# Design review: a minibinder against bacterial orotate phosphoribosyltransferase

The target was a bacterial orotate phosphoribosyltransferase.

Target sequence: MLTKAKVEEILKSCGALWEGHFLFTSGLHGDKYIQCAKVSQYPKYNELFCRELASRFDAGTIDVVLGPAVGGILIAYEMARQLDARAIFTERVDGKMKLRRGMCIEEGENVLIVEDVITTGGTVKELIPIVQESKGNVVGIAAFVNRNKDRVKFDYPVEVLYEGVLEDYKPEDCPLCKKGIPLVKPGSRK

Starting binder sequence: NRRQRRALRALEEVVDRIAAMPGEKEYRRLRRAAGRALRFARFVLRSDDPENVARARRLGRAYMREEAPKMPPDQRGLFDELFRRLERVFRAVE

The two are predicted to dock like this:
Amino acid sequence: MLTKAKVEEILKSCGALWEGHFLFTSGLHGDKYIQCAKVSQYPKYNELFCRELASRFDAGTIDVVLGPAVGGILIAYEMARQLDARAIFTERVDGKMKLRRGMCIEEGENVLIVEDVITTGGTVKELIPIVQESKGNVVGIAAFVNRNKDRVKFDYPVEVLYEGVLEDYKPEDCPLCKKGIPLVKPGSRK
Amino acid sequence: NRRQRRALRALEEVVDRIAAMPGEKEYRRLRRAAGRALRFARFVLRSDDPENVARARRLGRAYMREEAPKMPPDQRGLFDELFRRLERVFRAVE
């Protein structure tokens, strides 16, 4: 079994997780910055994470794994390999998530939605109607990371490897500011 | 074991026949049933957790029973063969 502590160790070793004092685009301060793409570049770690997540769903029952491009593609592929299913992905076209390239969901298929990081839950909320419009069945949601303290509410089972340990603060209430730790703006890397 | 390998090969044979059928929409339900049957079979043969194996057998049997009346008449014979071969795999792990 893959513990939260082991997941954290792997995230750090891949350069996917930094501890510090970060300014997010929301204006909040946080103690951790996460980039899951850094994990998925290593097939052995992508496989290890997906094997743990896949074990939490009923084997044999999932026909399709659906993830959003681009962050979800490698995750969807490995989850589908673990589940003996097929992998598909959506792309954003003119602001809307769509299946393209001949990818489809057939009526009655059971679909697992996957994501690298759940933040607002907005991406998952965009994928659910795509499955329902094809008359597929969403059977669950799996992610590497939930950034929120509390899970976003969905009408389906949710499985996450890393959650509940990320602290976000308003600037006026930030203990990291009080400690004098320098504030860094993530996402400016090139 | 040899009994399990023979049961899986027998199932794979009928699955391959179904997969080779022409007509994307005409055989969609039958092809889906074949795919799910194979996934159930592979799981019960690979798992070392008796509770998960028992659950997968129950789910697989329930699915096949629910799907049987939905098959077009000209596909029912092949569906029944698929179900019999899946059941052979399930009995091989009991």

All structures and binding outcomes here were predicted by computation, with no experimental measurements behind them.

## Design 1: Val44 to Met

Changing Val44 to Met in the starting binder was predicted to be neutral. Neither side chain at this helix 2 position kept up a contact with the target. Nearby, binder Arg36 lost its hydrogen bond to the backbone of target Gly108, and binder Arg39 stopped resting against target Gly60, at no evident cost. The starting binder remained the parent sequence, the basis for further edits and comparisons.

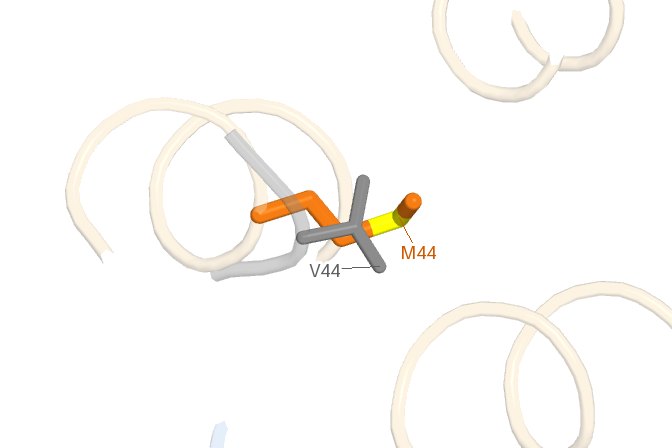
Val44 to Met, with the old side chain in gray and the new one in orange; target residues, blue in close-ups, were too distant to be drawn here. These views use one predicted model apiece and draw its polar contacts as dashes; the text counts only contacts that most of the models share.

## Design 2: Arg32 to Asn

The edit of Arg32 to Asn was computed to be unfavorable. From helix 2, the arginine had formed a salt bridge with target Glu106, donated a hydrogen bond to the backbone of target Glu107 and lain against target Gly108. The variant could not be placed reliably on the target, so its contacts were unknown. A short, polar asparagine probably replaced neither the arginine's reach nor the packing of its aliphatic stem. The edit was dropped.

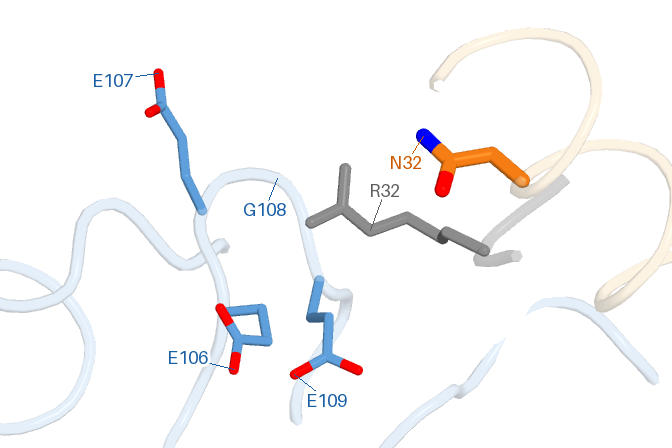
Arg32 to Asn, beside target Glu106, Glu107, Gly108 and Glu109.

## Design 3: Arg42 to His

With Arg42 changed to His, predicted binding was reduced. This helix 2 arginine had made a salt bridge with target Asp84, and no dependable bound arrangement emerged for the variant. Histidine is shorter and mostly uncharged at neutral pH, so it was probably a poor partner for the carboxylate. Arg42 was retained.

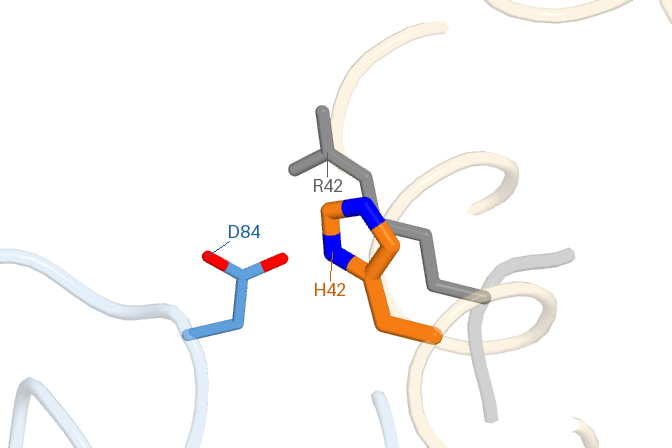
Arg42 to His, with target Asp84.

## Design 4: Arg36 to Pro and Arg42 to Gln

Together, Arg36 to Pro and Arg42 to Gln were predicted to be deleterious. In helix 2 of the parent sequence, Arg36 had paired with target Asp63 and hydrogen-bonded to the backbone of target Gly108, while Arg42 had paired with target Asp84. How the variant sat on the target was uncertain.

Both edits removed a positive charge facing an aspartate, and proline, which lacks a backbone amide hydrogen, may also have distorted the helix. Their separate effects could not be resolved, and neither was kept.

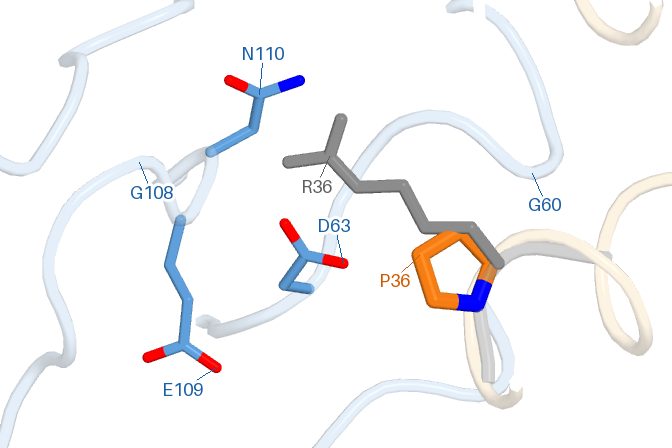
Arg36 to Pro, with the variant overlaid on the parent sequence's pose near target Gly60, Asp63, Gly108, Glu109 and Asn110.

## Design 5: Phe40 to Tyr

The predicted effect of Phe40 to Tyr was negative. The phenyl ring, on helix 2, had rested on Gly60 and Thr61 in a target loop, where glycine's lack of a side chain can let a ring approach the backbone closely. Tyrosine's added hydroxyl may have been crowded or left without a hydrogen-bond partner, although the variant's placement was too uncertain to confirm either explanation. The parent sequence kept Phe40.

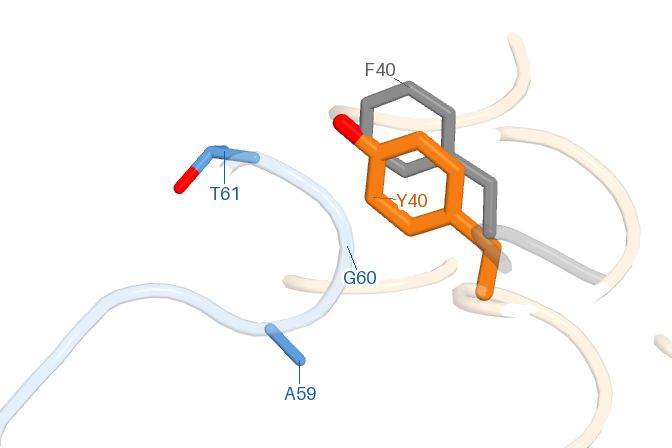
Phe40 to Tyr, next to target Ala59, Gly60 and Thr61.

## Design 6: Arg28 to Tyr

Changing Arg28 to Tyr was predicted to be damaging. Arg28, early in helix 2, had leaned against target Glu106 without forming a salt bridge, and the tyrosine variant gave no trustworthy model of the complex. A flexible, positive side chain plausibly suited this acidic loop better than a bulky, neutral ring. The edit was not carried forward.

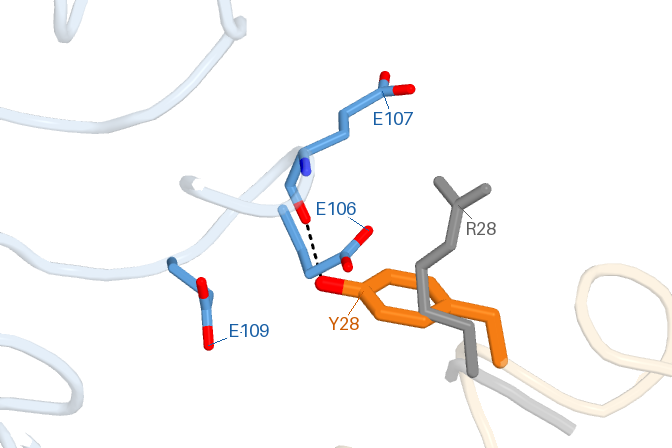
Arg28 to Tyr, with target Glu106, Glu107 and Glu109.

## Design 7: Arg32 to Ile

The edit of Arg32 to Ile was computed to be highly favorable. It gave up the arginine's salt bridge to target Glu106 and its hydrogen bond to the backbone of target Glu107, and the isoleucine lay against target Gly108 and Glu109. Elsewhere on helix 2, binder Arg31 took over the pairing with target Glu106, and binder Arg39 gained a hydrogen bond to the backbone of target Gly60.

Since the similarly sized asparagine had been unfavorable, merely shortening the side chain was unlikely to explain the gain. The position appeared to reward nonpolar surface against the loop, with a neighbor supplying the charge. This design became the parent sequence.

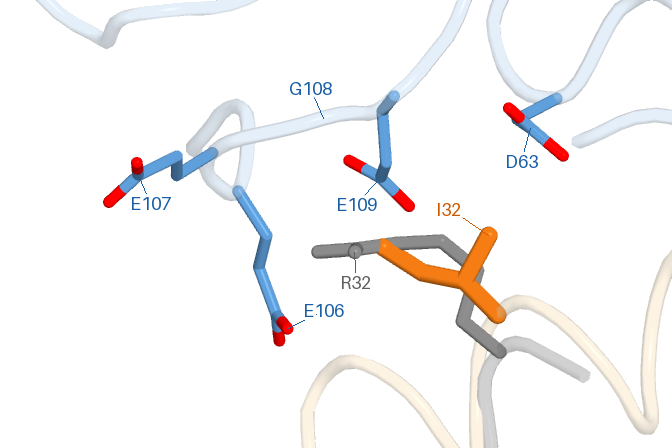
Arg32 to Ile, with target Asp63 and the stretch from Glu106 to Glu109.

## Design 8: Pro73 to Glu

Predicted binding was essentially unchanged by Pro73 to Glu. Neither residue at this helix 4 position engaged the target consistently, which fitted the indifference to a very different side chain. The parent sequence kept its proline.

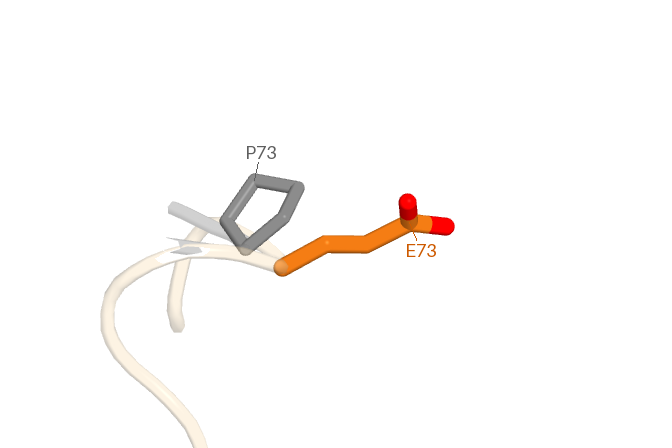
Pro73 to Glu, with no target residue near enough to be shown.

## Design 9: Arg39 to Asn

Changing Arg39 to Asn was predicted to be strongly deleterious. This helix 2 arginine had formed a salt bridge with target Asp63, hydrogen-bonded to the backbones of target Gly60 and Ile62, and nestled against target Gly60, Asp63 and Asp84. The variant had no well-defined position on the target.

A guanidinium group can donate hydrogen bonds in several directions while balancing a negative charge. Asparagine probably lacked both the length and the charge to sustain that network, and the edit was discarded.

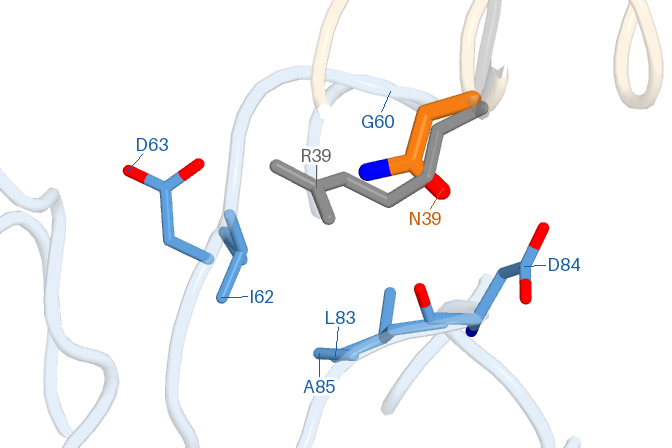
Arg39 to Asn, superimposed on the parent sequence's pose among target Gly60, Ile62, Asp63 and Asp84.

## Design 10: Arg28 to Ser and Arg39 to Asn

For Arg28 to Ser combined with Arg39 to Asn, the predicted effect was strongly negative. In the parent sequence, which now carried Ile32, Arg28 had lain along target Glu106 and Glu107, making a salt bridge and a backbone hydrogen bond with the latter. The design removed this helix 2 side chain along with the one that held the network around target Asp63, and its binding mode could not be established.

Arg39 to Asn had been strongly deleterious alone, so the result said little about serine at position 28. Both arginines stayed.

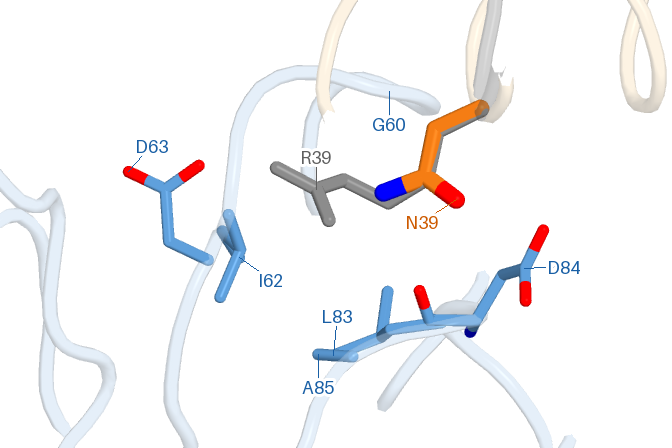
Arg39 to Asn in the double variant, laid over the parent sequence's pose near target Gly60, Ile62, Asp63 and Asp84.

## Design 11: Pro50 to Glu and Arg88 to Glu

Together, Pro50 to Glu and Arg88 to Glu were predicted to be beneficial. Position 50 in helix 3 and position 88 in helix 4 made no lasting contact with the target before or after, so the contacts did not explain the result. A change in helix stability or in the charge balance of this arginine-rich binder was possible, but neither edit was tested alone. Both entered the parent sequence.

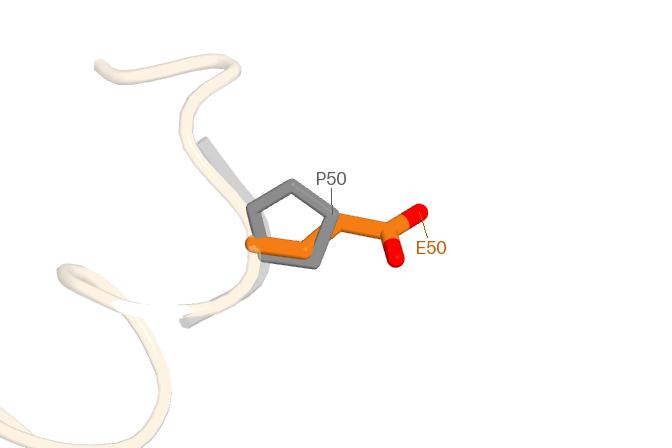
Pro50 to Glu, with no target residue within drawing range.

## Design 12: Asn52 to Lys

With Asn52 changed to Lys, predicted binding was greatly improved. The asparagine, in helix 3, had had no regular partner on the target, whereas the lysine donated a hydrogen bond to the backbone of Ser55 in a target helix. Its greater length probably brought that backbone within reach, and its positive charge may also have suited the generally acidic site. The edit was carried forward into the parent sequence.

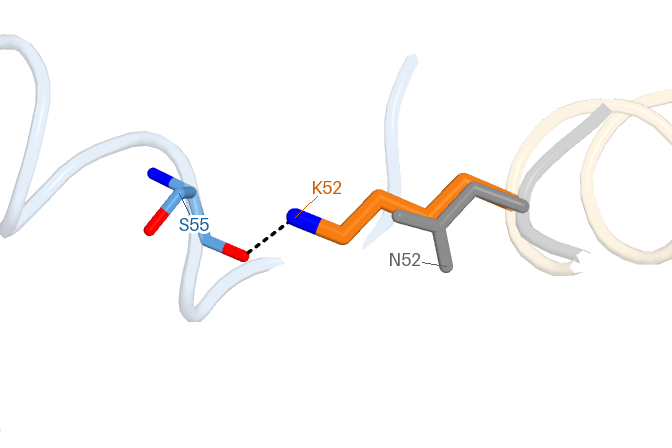
Asn52 to Lys, with target Ser55.

## Design 13: Gln4 to Arg

The edit of Gln4 to Arg was predicted to be tolerated, with no clear gain. Neither glutamine nor arginine at this helix 1 position formed a persistent interaction with the target, suggesting that extra positive charge offered little without a partner in reach. The parent sequence was left as it was.

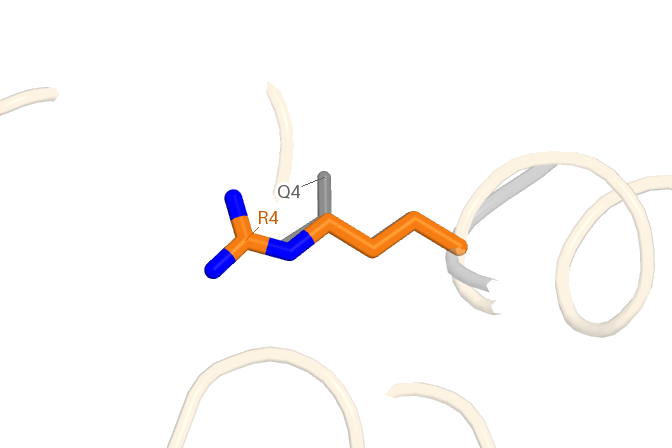
Gln4 to Arg, with the target too far away to appear.

## Design 14: Ile32 to Thr and Leu45 to Ala

The combination of Ile32 to Thr and Leu45 to Ala, both in helix 2, was computed to be unfavorable. Where isoleucine had covered target Gly108 and Glu109, threonine only grazed Glu109. The salt bridge from binder Arg31 to target Glu106 and the hydrogen bond from binder Arg39 to the target Gly60 backbone, which had both arrived with Ile32, disappeared, although Arg39 gained packing against target Ile62.

Threonine is branched like isoleucine but smaller and more polar, so the result fitted a preference for nonpolar bulk at position 32. Position 45 had no sustained target contact in either form, but trimming the leucine could have loosened the binder's own fold. The loss could not be assigned to one edit, and both were dropped.

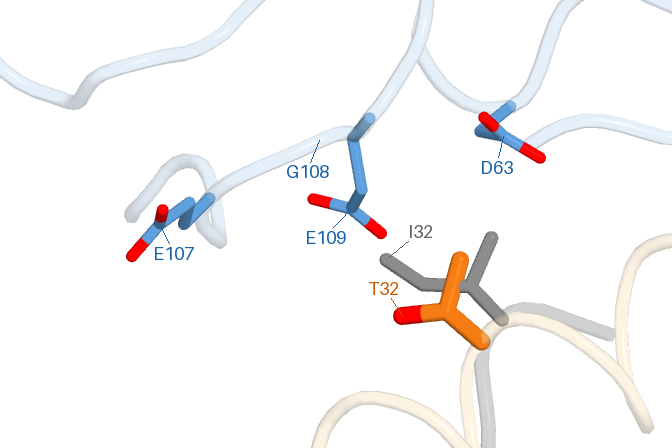
Ile32 to Thr, beside target Asp63, Glu107, Gly108 and Glu109.

## Design 15: Asp49 to Asn

Changing Asp49 to Asn was predicted to be neutral. This binder loop position held no stable contact with the target as either residue, and removing its charge while preserving its shape appeared to matter little. Asp49 was retained.

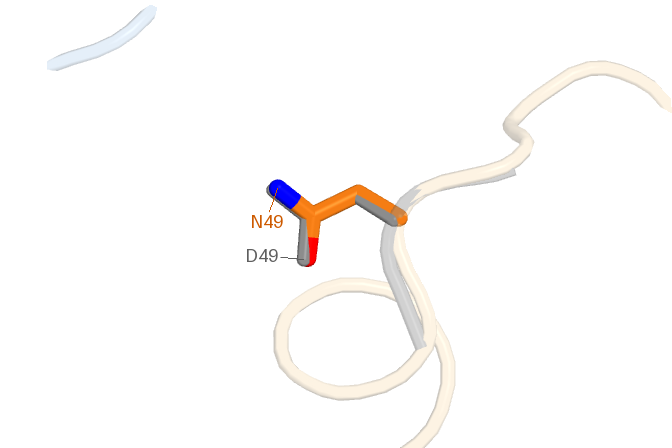
Asp49 to Asn, with no target residue close enough to include.

## Design 16: Arg36 to Gln and Phe40 to Asn

Together, Arg36 to Gln and Phe40 to Asn were predicted to be severely damaging. On helix 2, Arg36 had lain against target Asp63 in a salt bridge and hydrogen-bonded to the backbone of target Gly108, while Phe40 had covered target Ala59, Gly60 and Thr61. The modelled complex of the variant was too unreliable for new contacts to be read.

Glutamine lacked the charge and asparagine the broad nonpolar face, so either loss or both could have been responsible. Neither edit was adopted.

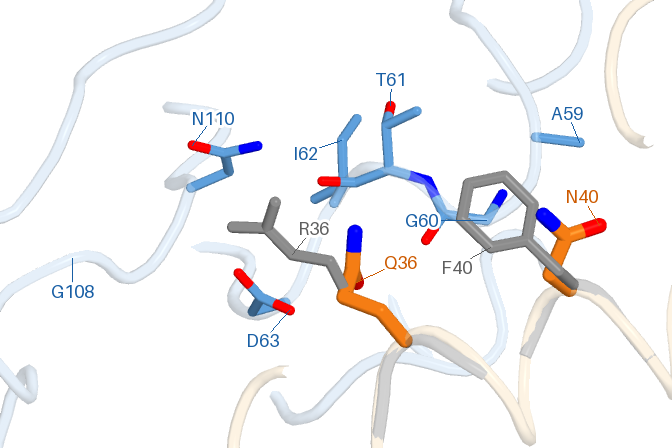
Arg36 to Gln and Phe40 to Asn, overlaid on the parent sequence's pose with target Ala59 through Asp63, Gly108 and Asn110.

## The final sequence

Design 12 ranked best overall, with a confidently modelled interface and predicted binding far better than that of the starting binder. It carried Arg32 to Ile, Pro50 to Glu, Asn52 to Lys and Arg88 to Glu.

Final binder sequence: NRRQRRALRALEEVVDRIAAMPGEKEYRRLRIAAGRALRFARFVLRSDDEEKVARARRLGRAYMREEAPKMPPDQRGLFDELFRRLEEVFRAVE

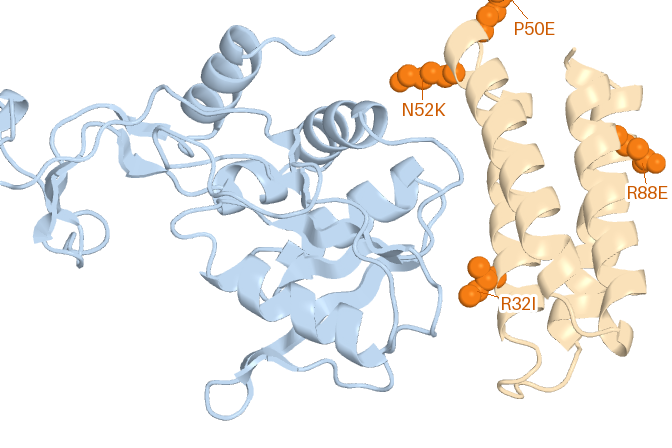
The whole final complex, with the target in pale blue, the binder in pale orange and the side chains that differ from the start as orange spheres.

## What the predictions favored against this target

The site consisted mainly of acidic loops with accessible backbone, and the predictions favored long, positive side chains interspersed with nonpolar ones. Binder helix 2 carried most of the interface. Arg39, which joined target Asp63 to the backbones of target Gly60 and Ile62, was the costliest residue to replace among the single edits. Binder Arg36 also paired with target Asp63, Arg42 with target Asp84, Arg28 with target Glu107 and Arg31 with target Glu106. Single edits supported keeping arginine at 28 and 42, whereas Arg36 was changed only in combination and Arg31 never.

Between these charges, the predictions favored isoleucine at binder position 32, against target Gly108 and Glu109, and phenylalanine at 40, over target Ala59 through Thr61. On helix 3 they favored lysine at 52, reaching the backbone of target Ser55. Binder Phe43 on target Ala59, and binder Arg55 and Leu59 on target Asp58, completed the interface but were never varied. The glutamates at binder positions 50 and 88 were supported only as a pair, and single edits that stayed out of contact with the target made little difference.

The changes to avoid, on these predictions, were neutral replacements for the tested interface arginines, small polar residues at 32, polar groups at 40 (even a tyrosine hydroxyl) and probably proline within helix 2.